# Designing a nanobody against elongation factor P

The target is elongation factor P from Alphaproteobacteria.

Target sequence: MALLDQGEYICALPGDASGSAWLEQDARDFTIIGGSSYRSGNSAGTYLMEGKQVTFTRGPMRGMKFMRLGSGILQEVGNDGKLGRLRCHRSGPVRN

Starting nanobody, numbered sequentially along the chain: EVQLVESGGGLVQAGGSLRLSCVASGIIISKHIMAWYRQPPGNERDWVATIRRERLDYADSVKGRFTVSRDNAKNTLYLQMNSLEPEDTATYYCWDFLKDIWGQGTLVTVSS

The predicted pose of the binder on its target:
Amino acid sequence: MALLDQGEYICALPGDASGSAWLEQDARDFTIIGGSSYRSGNSAGTYLMEGKQVTFTRGPMRGMKFMRLGSGILQEVGNDGKLGRLRCHRSGPVRN
Amino acid sequence: EVQLVESGGGLVQAGGSLRLSCVASGIIISKHIMAWYRQPPGNERDWVATIRRERLDYADSVKGRFTVSRDNAKNTLYLQMNSLEPEDTATYYCWDFLKDIWGQGTLVTVSS
């Protein structure tokens, strides 16, 4: 059973030609904690990682899917198997 | 076009210090979320430190030894590394969160 690296993850949309700043992605921040658990805002949930595929199974991110590209690096995958727009990176410690 | 260029890596003895630089072009680094990552030989990249607005965060393994700073006039991000240990040996990358752009990396080798 594989686990994500613990810590705070922040997410952004990929850069585009408009040069838009990252704004609303703050609401997508989450923290990976032990036991296949995560927090997002004041809520908690669980995830499952099978190989490189990560599925959030309970909580505010339930149903979101990611591909693990590296230590602390996740790329959203849409429900149709195509790449989603979010990319998330570990960028902080587990916060209390 | 956004580019990030790291420099300042090299060979250093354990207990020593190095300062890494990341010179940015095509962005204003004070308006971006910037981070340092490192990739030890044979391993994946791993998070080191982040500067987000005025908040600084460090991985537990480097806290108290490494310091991130910026020089806005030079559009340059720094990583001051003190009390280096052999486990700090890695290629160090700077990263622009908003553009999802990495530099080419600079190698730091810490010998015992």
């Amino acid at each position: 059973m594989a686990l994500l690296d613990q810590g705070e993850y922040i997410c952004a949309l990929p850069g585009d030609a408009s040069g838009s700043a990252w704004l609303e992605q703050d609401a997508r921040d989450f923290t990976i904690i032990g036991g296949s658990s995560y927090r997002s805002g004041n809520s908690a949930g669980t995830y499952l990682m099978e190989g490189k595929q990560v599925t959030f199974t309970r909580g505010p991110m339930r149903g979101m899917k990611f591909m693990r590209l590296g230590s602390g690096i996740l790329q959203e995958v849409g429900n149709d198997g195509k790449l989603g727009r979010l990319r998330c990176h570990r960028s902080g410690p587990v916060r209390n | 076009e956004v580019q990030l260029v790291e420099s300042g890596g090299g060979l250093v003895q354990a207990g020593g210090s190095l300062r890494l630089s990341c010179v940015a072009s095509g962005i204003i680094i004070s308006k971006h979320i910037m981070a340092w990552y490192r990739q030890p030989p044979g391993n994946e990249r791993d998070w080191v430190a982040t500067i987000r607005r005025e908040r600084l965060d460090y991985a537990d393994s480097v806290k108290g030894r490494f310091t991130v700073s910026r020089d806005n006039a030079k559009n340059t991000l720094y990583l001051q590394m003190n009390s280096l240990e052999p486990e700090d040996t890695a290629t160090y990358y700077c990263w622009d969160f908003l553009k999802d752009i990495w530099g080419q990396g600079t190698l730091v080798t810490v010998s015992s």

All structures and outcomes here are computed predictions, plausible but untested by experiment.

## H32S and L98N

Q: Binder H32 in CDR1 has no steady target contact, while L98 in CDR3 rests against target W22. What do H32S and L98N do?

A: The modelled interaction gets much stronger. S32 grazes target W22, while N98 hydrogen-bonds to the target's G15 backbone and, through its own backbone, to target R87. These bonds may help offset two salt bridges lost elsewhere, though neither substitution is tested alone. This design becomes the parent, the basis for further substitutions.

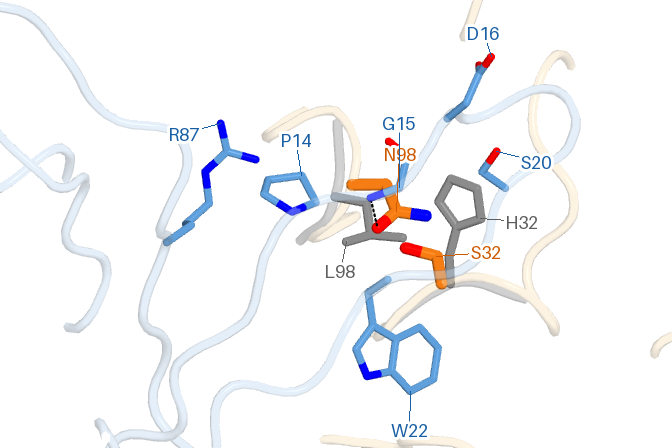
L98N and H32S near target G15, W22 and R87, with old side chains gray, new ones orange and target residues blue. Only one of the repeated predictions is pictured each time, with dashes for its possible hydrogen bonds; a bond that most other predictions lack is treated as absent in the text.

## G26V and K31I

Q: In CDR1, G26 brushes target A17, and K31 touches target A21 and hydrogen-bonds to the G19 backbone. How does G26V with K31I fare?

A: It greatly underperforms the parent in silico. Neither new residue holds a steady contact, and the binder shifts. Losing the lysine's hydrogen bond may contribute.

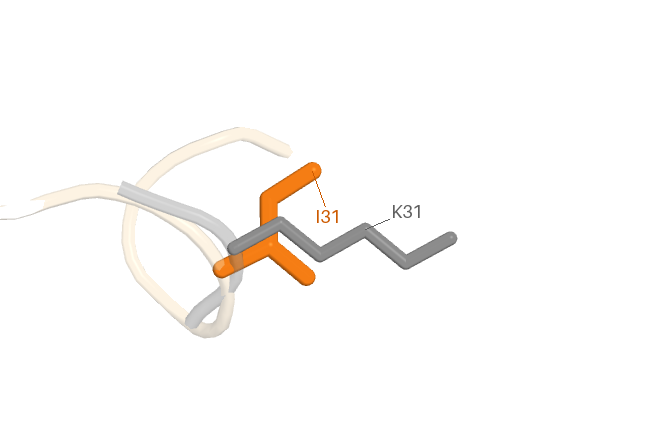
The K31I substitution in the binder.

## K99Y

Q: K99 in CDR3 lies against target A17. What follows from K99Y?

A: This design is expected to be a much weaker binder. The tyrosine meets target G19 and S20 instead, and binder I33 loses target H89. The bulky ring may be what moves the binder.

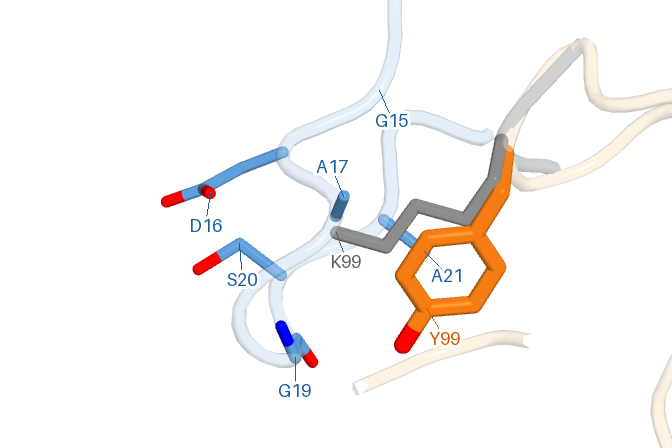
K99Y beside target A17, G19 and S20.

## F97H

Q: F97 in CDR3 nestles among target A12, P14, W22, R87 and H89, with its backbone hydrogen-bonded to R87. What is the effect of F97H?

A: It is predicted to be very harmful. No reliable binding arrangement emerges, so new contacts cannot be assigned. A smaller, more polar ring probably fills this largely nonpolar pocket poorly.

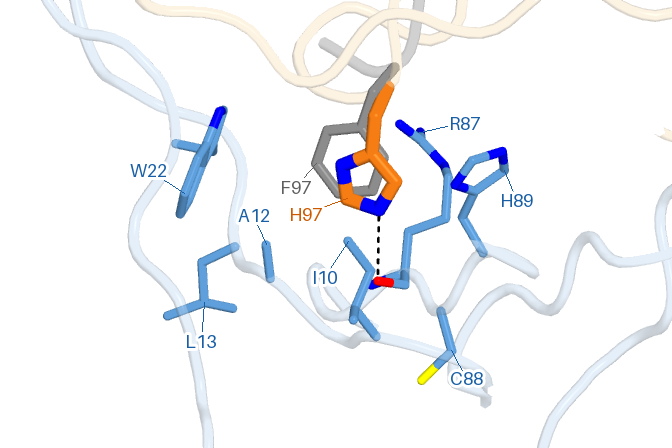
F97H among target A12, W22, R87 and H89.

## R52Q

Q: R52 in CDR2 contacts target I10 and W22 and forms a salt bridge with E24. What happens with R52Q?

A: The result is a far poorer predicted binder. Glutamine meets a different patch, target G81, K82 and L83. Being neutral, it cannot keep the salt bridge, which may help position CDR2.

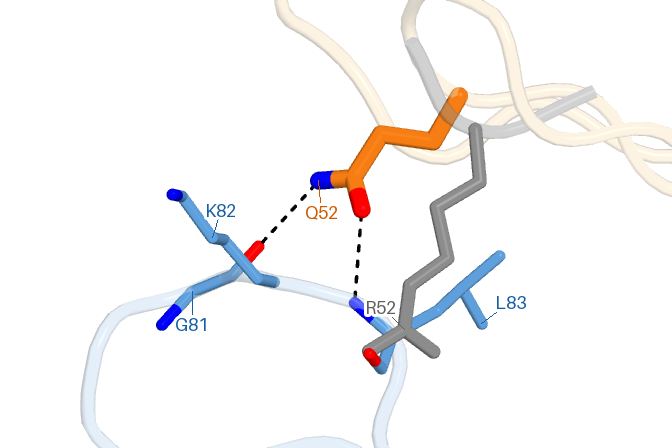
R52Q with target G81, K82 and L83.

## I33M and D100W

Q: I33 in CDR1 touches target W22 and H89, and D100 in CDR3 touches target R87. What comes of combining I33M and D100W?

A: The modelled interaction gets much weaker. Both positions keep their partners, with M33 adding target I10 and W100 adding target I73, but binder R45 and T50 lose hydrogen bonds. The larger side chains may disturb the fit elsewhere.

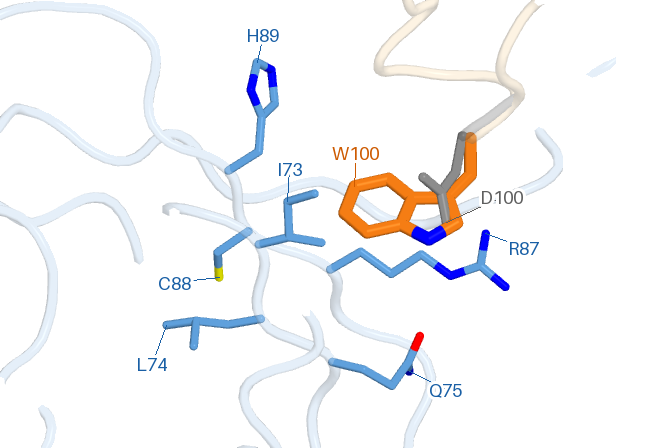
D100W near target I73 and R87.

## T50S

Q: T50 in CDR2 hydrogen-bonds to the backbone of target R90. How does T50S, which removes a methyl group, compare?

A: It outperforms the parent in silico and is carried forward. Serine makes only glancing contact with target R90, so the contacts do not explain the gain.

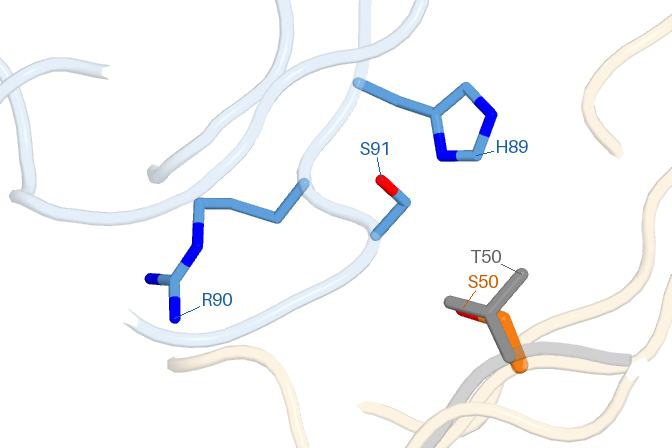
T50S beside target H89, R90 and S91.

## W95V and K99E

Q: In CDR3, W95 sits against target I73, R87 and H89, while K99 skims target A17 and R87. What do W95V and K99E do together?

A: The pair is predicted to be very harmful, and the binder cannot be placed with confidence. Losing the broad aromatic surface, reversing the charge, or both could be responsible.

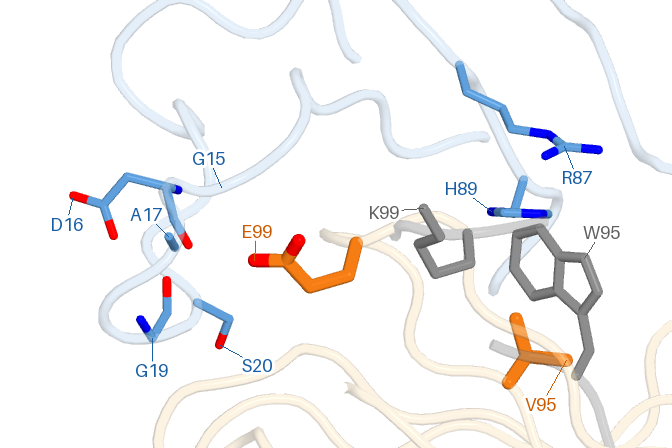
W95V and K99E with target A17, R87 and H89.

## I33L and D100L

Q: Binder I33 contacts target W22 and H89, and binder D100 contacts target R87. What if both become leucine?

A: A much weaker binder is expected. L33 meets target I10, L100 meets target P14, and the shifted binder loses its salt bridge from R52 to target E24. Isoleucine's shape may matter, but the two effects cannot be separated.

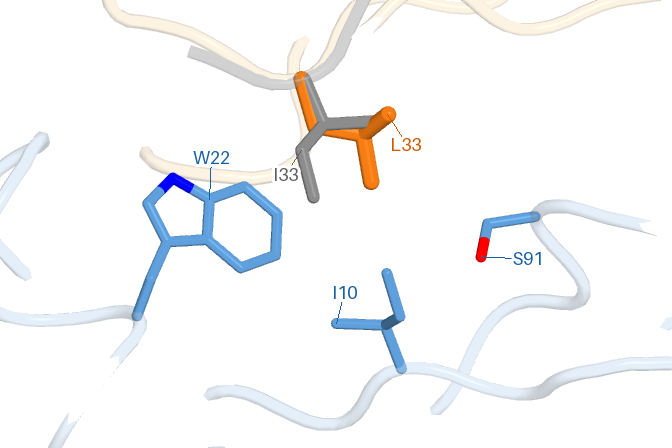
I33L near target I10, W22 and S91.

## S30H

Q: S30 in CDR1 only grazes target W22. What does S30H change?

A: It is predicted to be harmless but no help, so the parent keeps serine. Histidine touches target W22 just as lightly, suggesting a peripheral position, although binder I27 and K99 gain contact with target A17.

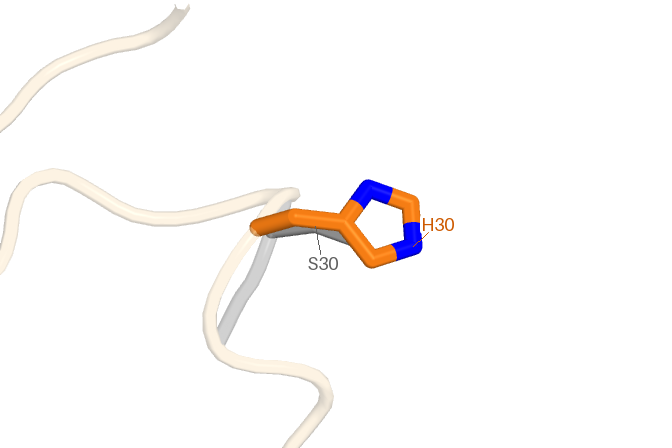
The S30H substitution in the binder.

## D100E

Q: Binder D100 leans on target R87. How does the longer acid of D100E fare?

A: This design underperforms in silico. Glutamate reaches target L69 and forms a salt bridge with R87, gains that do not explain the outcome. Placing a charge beside nonpolar L69 may carry a cost.

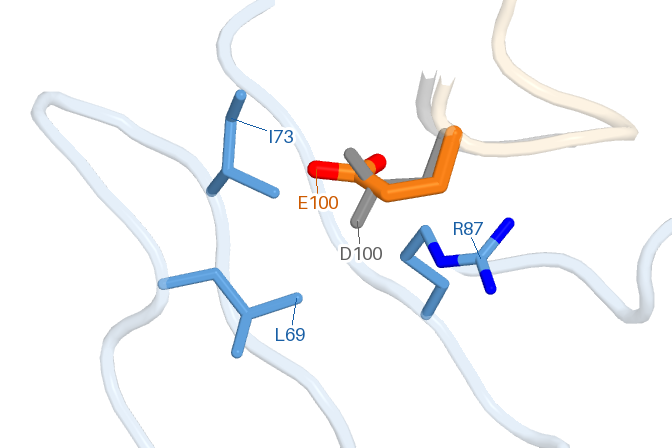
D100E with target L69, I73 and R87.

## I33S

Q: Binder I33 lies against the rings of target W22 and H89. What is the effect of I33S?

A: The modelled interaction gets far weaker. Serine merely brushes target E24, the binder shifts, and its R52 loses target W22. A small polar group probably cannot replace isoleucine's hydrophobic packing.

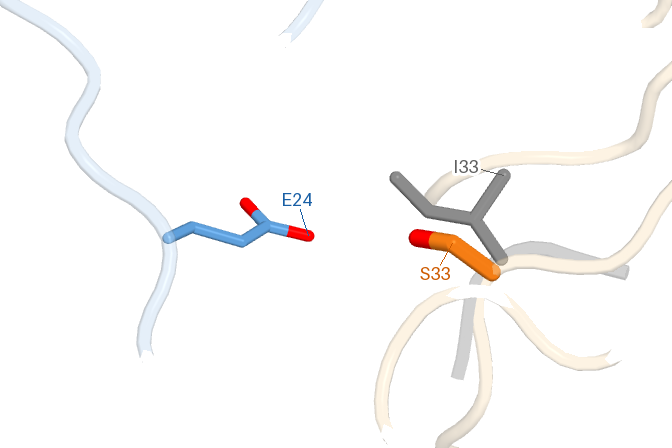
I33S near target E24.

## D100H

Q: The parent's D100 still touches target R87. What happens with D100H?

A: This design is a better predicted binder and becomes the parent. Histidine settles against target L69 and I73, and binder D46 regains a salt bridge with target R90. A compact, mostly neutral ring plausibly suits this nonpolar patch better than either acid.

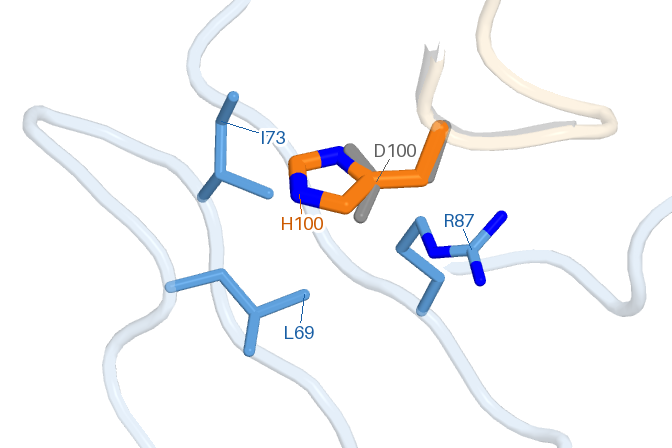
D100H with target L69, I73 and R87.

## F97Y

Q: Binder F97 occupies the pocket of target A12, P14, W22, R87 and H89. What does adding a hydroxyl through F97Y do?

A: It is predicted to be harmful. Tyrosine keeps those contacts and adds hydrogen bonds to the target backbone at A12 and R87, but binder N98 loses its bond to R87. Accommodating a polar group here may cost more than it returns.

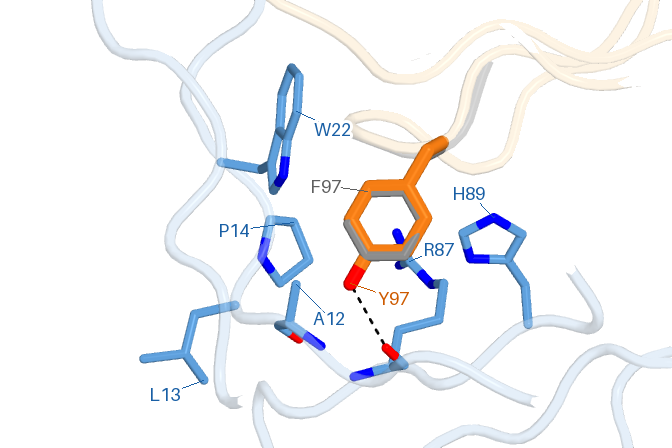
F97Y among target A12, P14, W22, R87 and H89.

## N98D

Q: Binder N98 hydrogen-bonds with target G15 and R87. How does N98D, similar in shape but negatively charged, compare?

A: It underperforms by a wide margin in silico. Aspartate keeps the same contacts, yet binder I33 loses target H89 and binder F97 loses target W22. A charge close to the target backbone may unsettle the neighbouring packing.

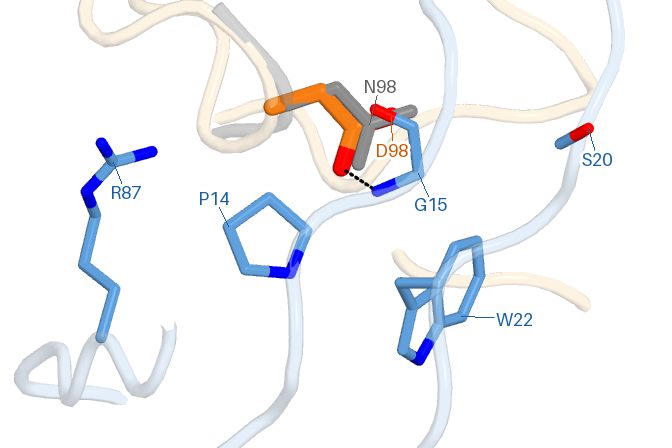
N98D near target G15, W22 and R87.

## K31H and K99Y

Q: Binder K31 touches target G19 and A21 and hydrogen-bonds to the G19 backbone, while binder K99 touches target A17. What follows from K31H with K99Y?

A: The design is expected to be a weaker binder. H31 keeps its hold on target G19 but loses A21. Y99 contacts target D16 and A17 and hydrogen-bonds to the A17 backbone. Flexible, positive lysines may suit this target loop better than rings.

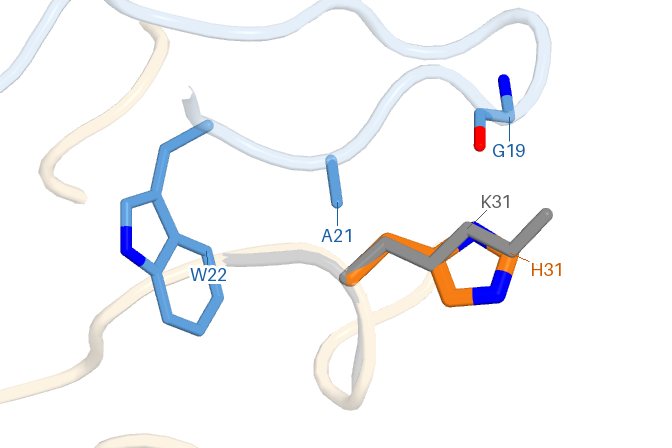
K31H beside target G19, A21 and W22.

## The design with H32S, T50S, L98N and D100H

The best design overall carries these four substitutions. It is a far better predicted binder than the starting nanobody, and its interface is modelled with confidence.

Final sequence: EVQLVESGGGLVQAGGSLRLSCVASGIIISKSIMAWYRQPPGNERDWVASIRRERLDYADSVKGRFTVSRDNAKNTLYLQMNSLEPEDTATYYCWDFNKHIWGQGTLVTVSS

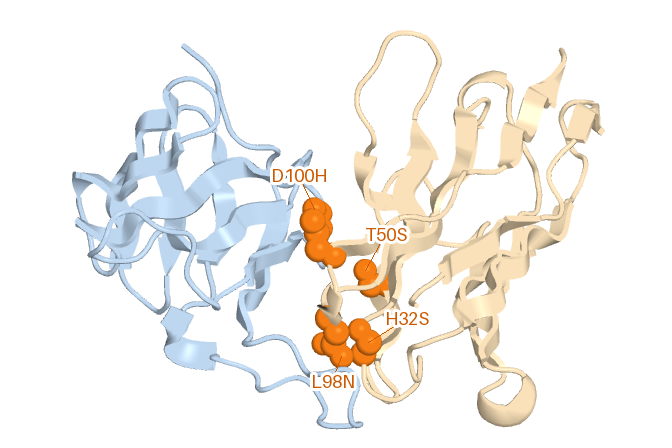
The final complex, with the target pale blue, the binder pale orange and the substituted side chains as orange spheres.

## What this target wants from a binder

The predictions favor a hydrophobic centre: binder F97 in the pocket around target A12, P14 and W22, and binder I33 against target W22 and H89. Binder W95, on target I73 and H89, probably contributes too, though it is never changed alone.

Around that centre, they favor neutral asparagine at binder position 98 for hydrogen bonding, arginine at 52 to pair with target E24, and lysines at 31 and 99 along the target loop from A17 to A21. Serine is preferred at binder position 50, and histidine at 100 beside target L69 and I73. Framework residues E44 and D46, never varied, add salt bridges to target R68 and R90.

The predictions argue against polar rings at binder position 97, serine at 33, acids at 98 or 100, and neutral glutamine at 52. Extra contacts alone are a poor guide, since several designs gain hydrogen bonds or a salt bridge and still underperform in silico.